# Side-chain changes at a nanobody's interface with a DUF1330 protein

The target was a bacterial DUF1330 domain-containing protein, or possibly one domain of it: MNNYKEFITMLSSEFNRYLMENEKLAKKIPVNAMIIFQVDGEEEFNKWHKDVSLKNKESGQPVIFLNVKKWRTHSSIEELSMANP

The starting binder was a nanobody (VHH): EVKLVESGGGLVQPGGSLRLSCAASGRTSSILYLGWYRQTPGKQRDLVAGITSGGSTKYGDSVKGRFTISRDNTKNTVYLQMNSLKPEDTAVYYCAAFVLDRELDIPIFNWGQGTQVTVSS

Residues are numbered sequentially along each chain, not by an antibody scheme. All structures and binding effects here were computed, and none was measured.

The site had a helical face, including target Ser12, Phe15, Asn16, Leu19 and Met20, beside a strand running from Asn32 to Phe37. The binder's CDR1 and CDR2 rested on the helix, while CDR3 crossed it and hydrogen-bonded to the strand, backbone to backbone. The framework met the target between Glu23 and Val31.

## 1. F98W

The first step enlarged Phe98 in CDR3, which lay against target Ser12, Phe15 and Asn16. The model suggested that F98W left affinity far lower than before. No reliable binding pose emerged, perhaps because an indole was too large for the space against the helix.

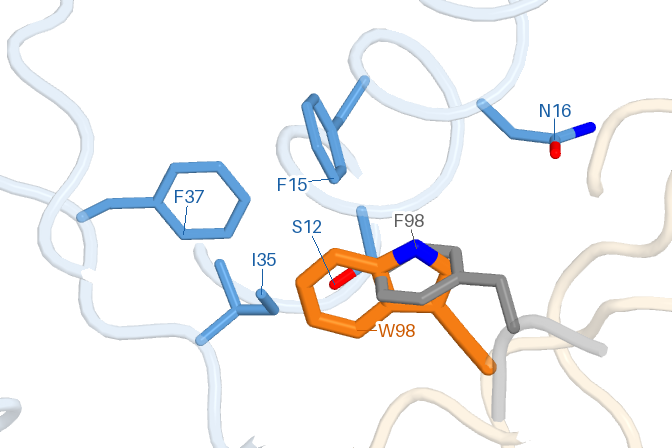
F98W near target Ser12, Phe15 and Asn16, with the old side chain gray, the new one orange and target residues blue. In every panel, a dashed line is a polar contact in that particular model; only those that persist from model to model count as bonds in the text.

## 2. F98A

F98A removed the ring from the same helical patch. It made for a worse predicted binder than the start. Alanine only grazed target Phe15, Asn16 and Leu19, probably leaving a hollow where the ring had been buried.

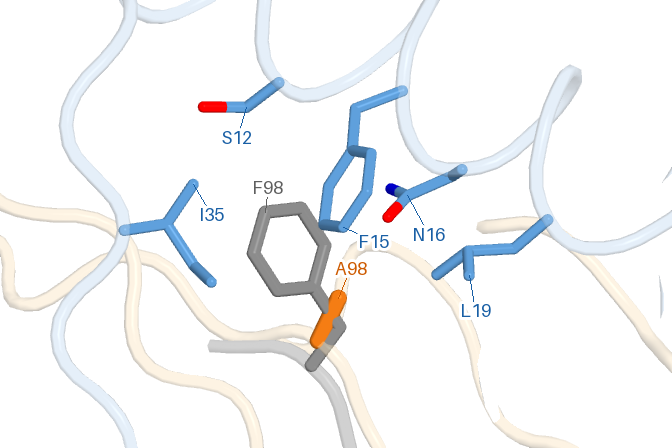
F98A beside target Ser12, Phe15, Asn16 and Leu19.

## 3. L100D

Leu100 in CDR3 covered target Thr9 and Ser12. Once L100D was introduced, the modelled interaction weakened sharply. The binder could not be placed with confidence, plausibly because a carboxylate is costly to strip of water at a spot that had held a hydrophobic group.

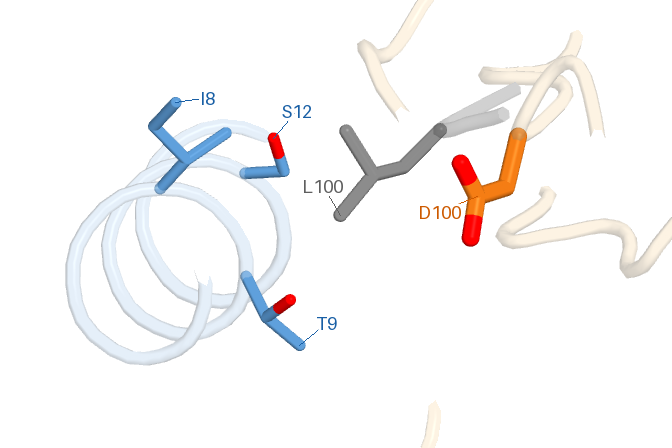
L100D with target Ile8, Thr9 and Ser12.

## 4. N110Y

Asn110, late in CDR3, touched target Val31 and Asn32 and hydrogen-bonded to the latter's backbone. In predicted binding, N110Y made the design far inferior to the start. There was no dependable complex to inspect, but a bulky ring could hardly be expected to reproduce that short-range bond.

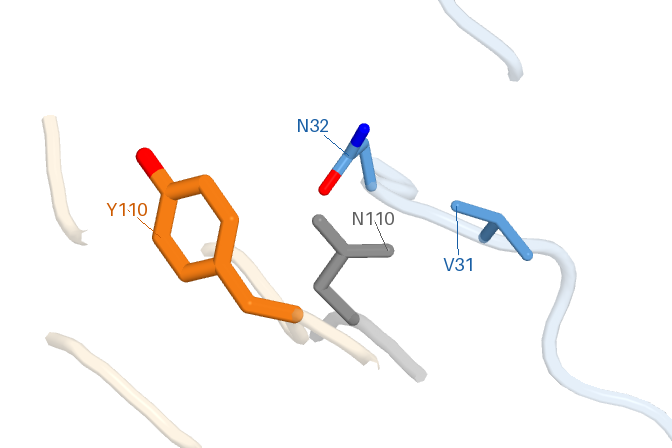
N110Y next to target Val31 and Asn32.

## 5. K58I+L100T

This step changed both Lys58 in CDR2, which leaned on target Met20, and Leu100, over target Thr9 and Ser12. For the K58I+L100T variant, the computed strength of binding shrank greatly, and no convincing pose remained. Losing hydrophobic bulk at position 100 would fit the aspartate result, although neither mutation was tested alone.

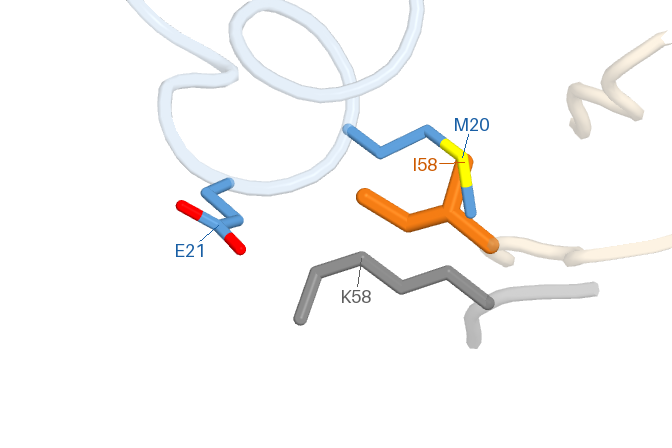
K58I near target Met20 and Glu21.

## 6. Y33N

Tyr33 in CDR1 lay across target Asn16 and Met20. The Y33N variant's predicted affinity sank below that of the start. Asparagine touched target Ser13 and Asn16 but no longer reached Met20, which suggested that the ring's cover of the methionine was useful.

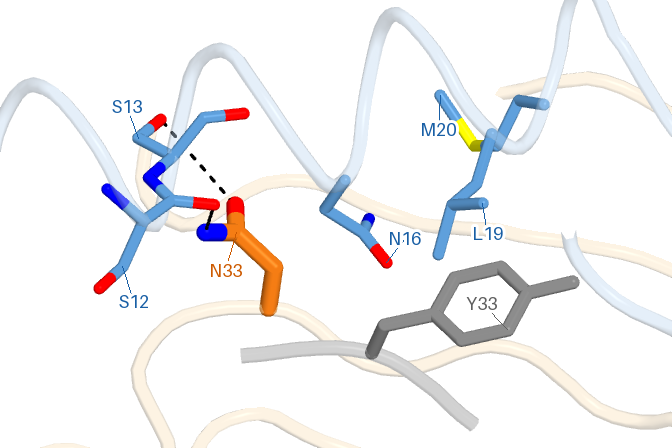
Y33N among target Ser13, Asn16 and Met20.

## 7. F109W+N110Y

This step paired F109W with N110Y. Phe109 in CDR3 sat among target Leu19, Ile29 and Ile35, its backbone bonded to those of target Asn32 and Ala33, while binder Asn110 held the start of the same strand. The model put the pair's affinity far below the starting level and gave no trustworthy pose. N110Y had done that alone, so the tryptophan's own effect could not be read.

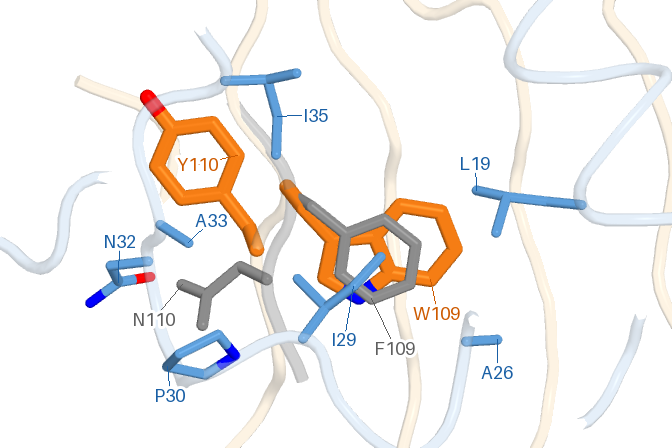
F109W+N110Y with target Leu19, Ile29, Asn32, Ala33 and Ile35.

## 8. Y33L

Y33L put an aliphatic side chain in place of the ring over target Asn16 and Met20. It made for a worse binder in the prediction. Leucine merely brushed target Asn16 and, like asparagine, missed Met20. Hydrophobicity apparently could not stand in for the ring's reach and flat face.

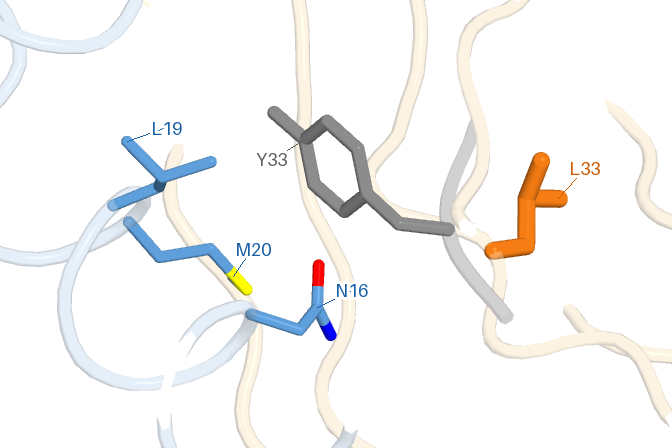
Y33L beside target Asn16, Leu19 and Met20.

## 9. L100Y

L100Y placed an aromatic ring where leucine had met target Thr9 and Ser12. With it, the predicted interaction strengthened, and this variant became the best design so far. Tyrosine lay against target Ile8 and Ser12, while binder Phe98 gained contact with target Ile35, and binder Ile106 with target Ser53. A broad ring on the isoleucine probably buried more nonpolar surface, which aspartate could not have offered.

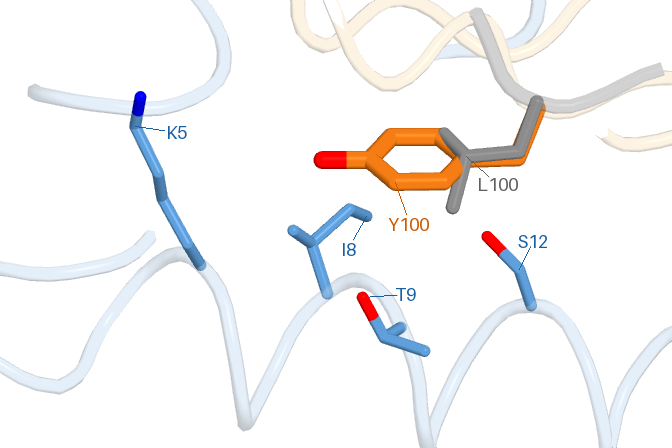
L100Y with target Lys5, Ile8, Thr9 and Ser12.

## 10. I106L

Ile106 in CDR3 now touched target Met34, Ser53 and Asn56. In modelled binding, I106L was inferior to the best design so far. Leucine kept only the serine contact, and a new salt bridge from binder Lys58 to target Glu23 did not make up the difference. Since the side chains are isomers, the position of the branch probably decided the fit.

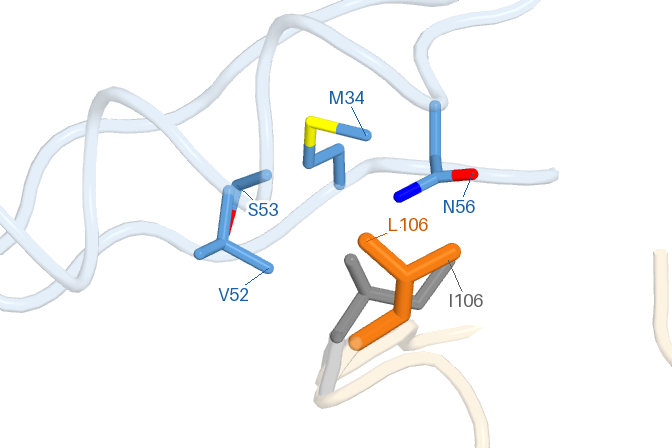
I106L among target Met34, Ser53 and Asn56.

## 11. F98D

Binder Phe98 was by now surrounded by target Ser12, Phe15, Leu19 and Ile35. For the F98D variant, predicted binding strength fell steeply. No credible pose was found, as might be expected from putting a charge in a largely nonpolar hollow. Larger, smaller and charged replacements had all fallen short of phenylalanine.

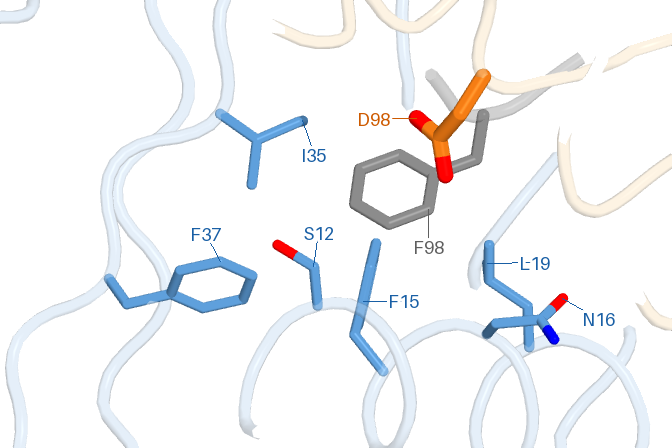
F98D laid onto the earlier design's pose, near target Ser12, Phe15, Leu19 and Ile35.

## 12. L32N+N110T

Binder Leu32 in CDR1 touched target Ser12 and Asn16, its backbone bonding to the latter, while binder Asn110 met target Val31 and Asn32. The L32N+N110T variant's computed affinity rose above the best design so far, and both mutations were carried forward.

Each position kept its hydrogen bond but shed its packing, and binder Ile108 gained contact with target Asn32. Threonine apparently supplied the compact polar group that tyrosine could not. Still, the contacts did not clearly explain the gain, and neither mutation could be credited separately.

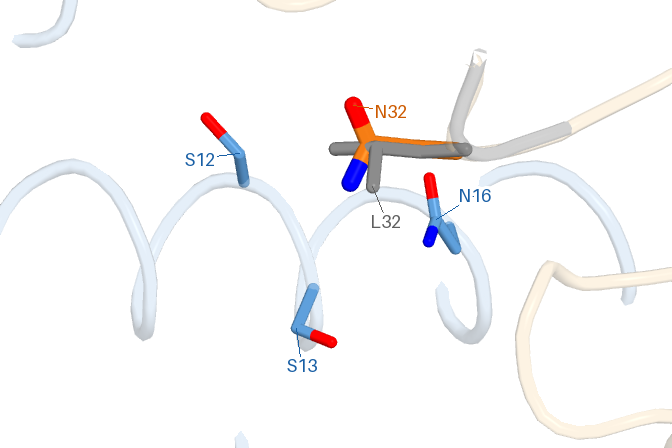
L32N near target Ser12, Ser13 and Asn16.

## 13. T52Y

Thr52 in CDR2 rested on target Asn16 and Met20. The model suggested that T52Y left affinity lower than before. Tyrosine contacted target Arg17 and Met20, while binder Phe98 traded target Leu19 for Asn16. The added bulk may have nudged the binder off a better seat on the helix.

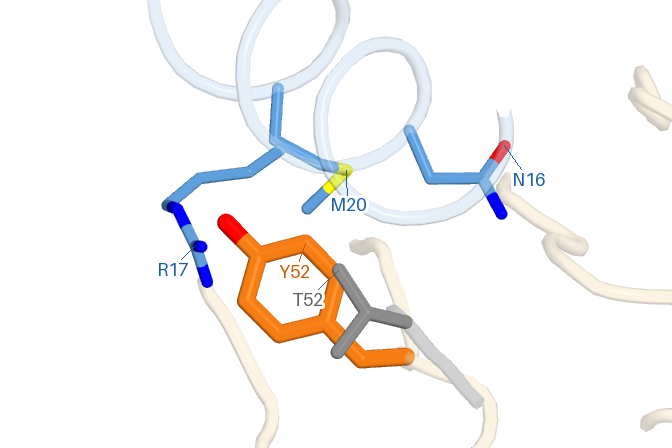
T52Y beside target Asn16, Arg17 and Met20.

## 14. G50I

Gly50 in CDR2 scarcely reached target Met20. G50I made for a poorer predicted binder. Isoleucine did pack against the methionine, but binder Tyr33 lost its own contact there, and binder Gln44 let go of target Lys27 as other framework residues took it up. Filling this gap seemed to displace existing interactions.

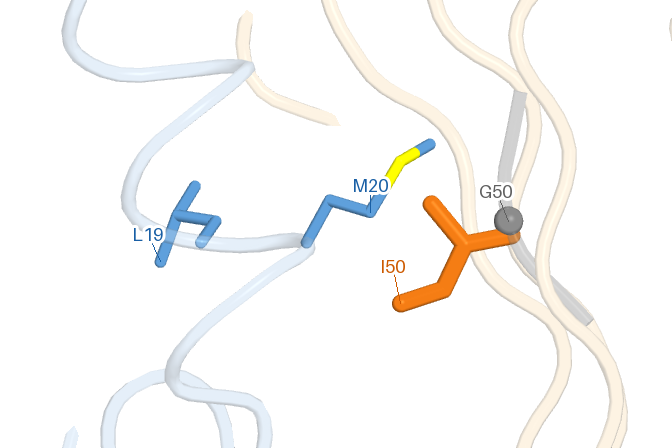
G50I with target Leu19 and Met20.

## 15. P107F

Pro107 in CDR3 touched target Ile35, Phe37 and His49 and shared a backbone hydrogen bond with Ile35. Once P107F was introduced, the computed interaction strengthened, and the mutation was kept.

Phenylalanine preserved those contacts and also reached target Ile8 and Ser12, probably filling a recess between strand and helices that proline had left partly empty. Hydrogen bonds also appeared from binder Asn32 to target Ser12, and from the backbone of binder Arg102 to target Lys5.

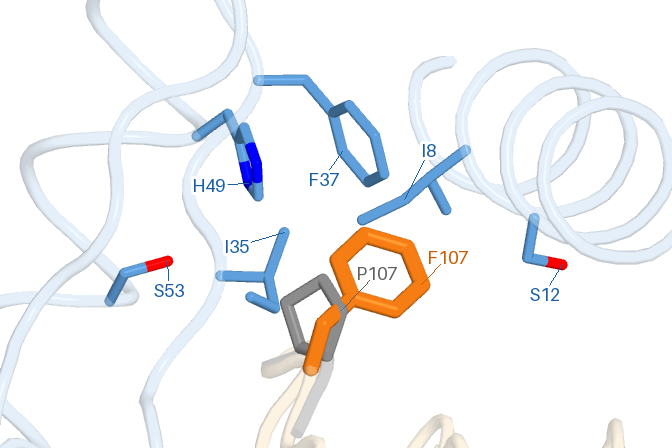
P107F among target Ile8, Ser12, Ile35, Phe37 and His49.

## 16. F109Y

F109Y added a hydroxyl to the ring lodged among target Leu19, Ala26, Ile29 and Ile35. Its expected binding was inferior to that of the best design so far. Tyrosine kept the packing and even bonded to the backbone of target Ala26, but binder Gln44 lost target Lys27, and binder Trp111 lost target Ala26. Accommodating the hydroxyl presumably cost more than its bond repaid.

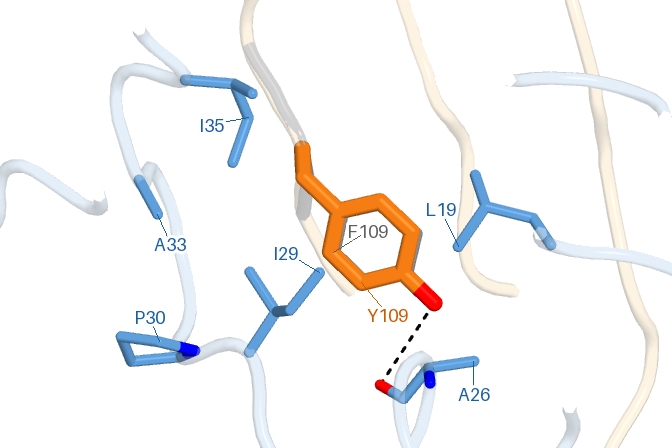
F109Y with target Leu19, Ala26, Ile29 and Ile35.

## 17. D105L

Asp105 in CDR3 lay against target Lys5 and Trp48, forming a salt bridge with the lysine. For the D105L variant, predicted binding strength stayed about the same, and aspartate was retained. Leucine touched the same residues without the bridge, so nonpolar contact may have offset the lost charge pairing.

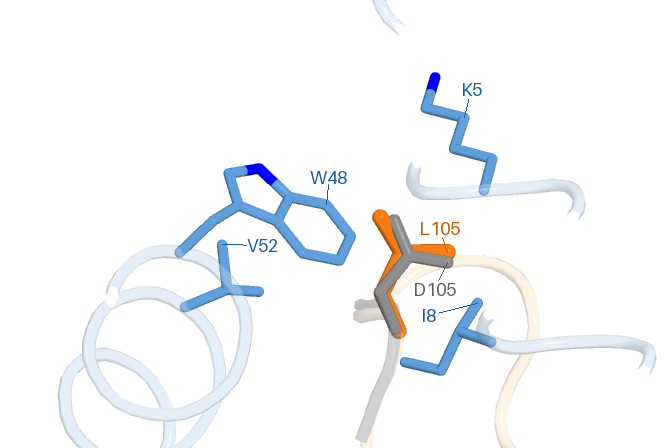
D105L near target Lys5 and Trp48.

## 18. K58Y

Binder Lys58 still leaned on target Met20. The K58Y variant's modelled affinity stayed roughly level with the best design so far, and the mutation was not adopted. Tyrosine met the same methionine, apparently serving no better than the lysine's aliphatic stem.

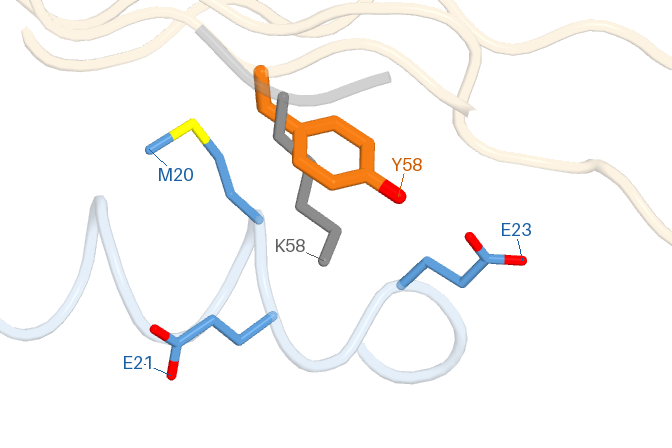
K58Y beside target Met20, Glu21 and Glu23.

## 19. L104T

Leu104 in CDR3 touched target Asn56. The model suggested that L104T left affinity about where it was, so leucine stayed. Threonine made the same contact, implying that a large hydrophobic group added little here.

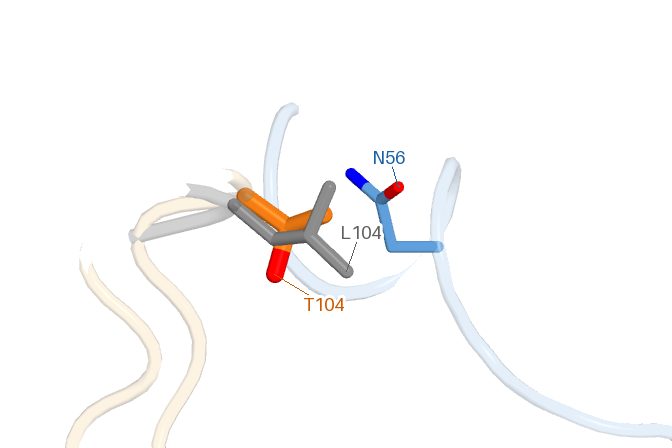
L104T next to target Asn56.

## The final design and what the target wants

The best design overall carried L32N+L100Y+P107F+N110T: EVKLVESGGGLVQPGGSLRLSCAASGRTSSINYLGWYRQTPGKQRDLVAGITSGGSTKYGDSVKGRFTISRDNTKNTVYLQMNSLKPEDTAVYYCAAFVYDRELDIFIFTWGQGTQVTVSS

It was predicted to bind far better than the start, with a confidently modelled interface.

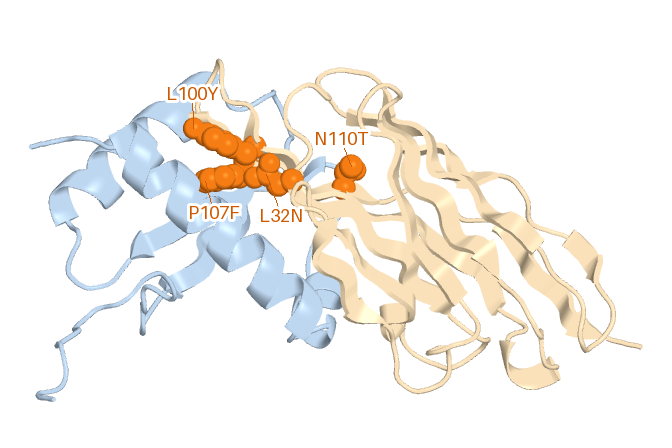
The whole final complex, with the target pale blue, the binder pale orange and the side chains that differ from the start as orange spheres.

The predictions favored a CDR3 that paired its backbone with the target's strand and set aromatic rings into the neighboring nonpolar surface. Binder Phe98 lay against target Phe15 and Leu19, Tyr100 covered target Ile8, Phe107 spanned strand and helices, and Phe109 filled the pocket around target Ile29. Around this core, the preferred binder residues were a beta-branched isoleucine at 106, tyrosine at 33 over target Met20, and small residues at 50 and 52. Compact polar side chains at 32 and 110 were favored as a pair, while 58, 104 and 105 each tolerated a quite different residue.

The predictions argued against a carboxylate at binder position 98 or 100, resizing the ring at 98, removing the ring at 33, adding a hydroxyl at 109, and adding bulk at 50, 52 or 110. Larger side chains seemed to pay where they reached unused nonpolar surface and left the neighboring contacts intact.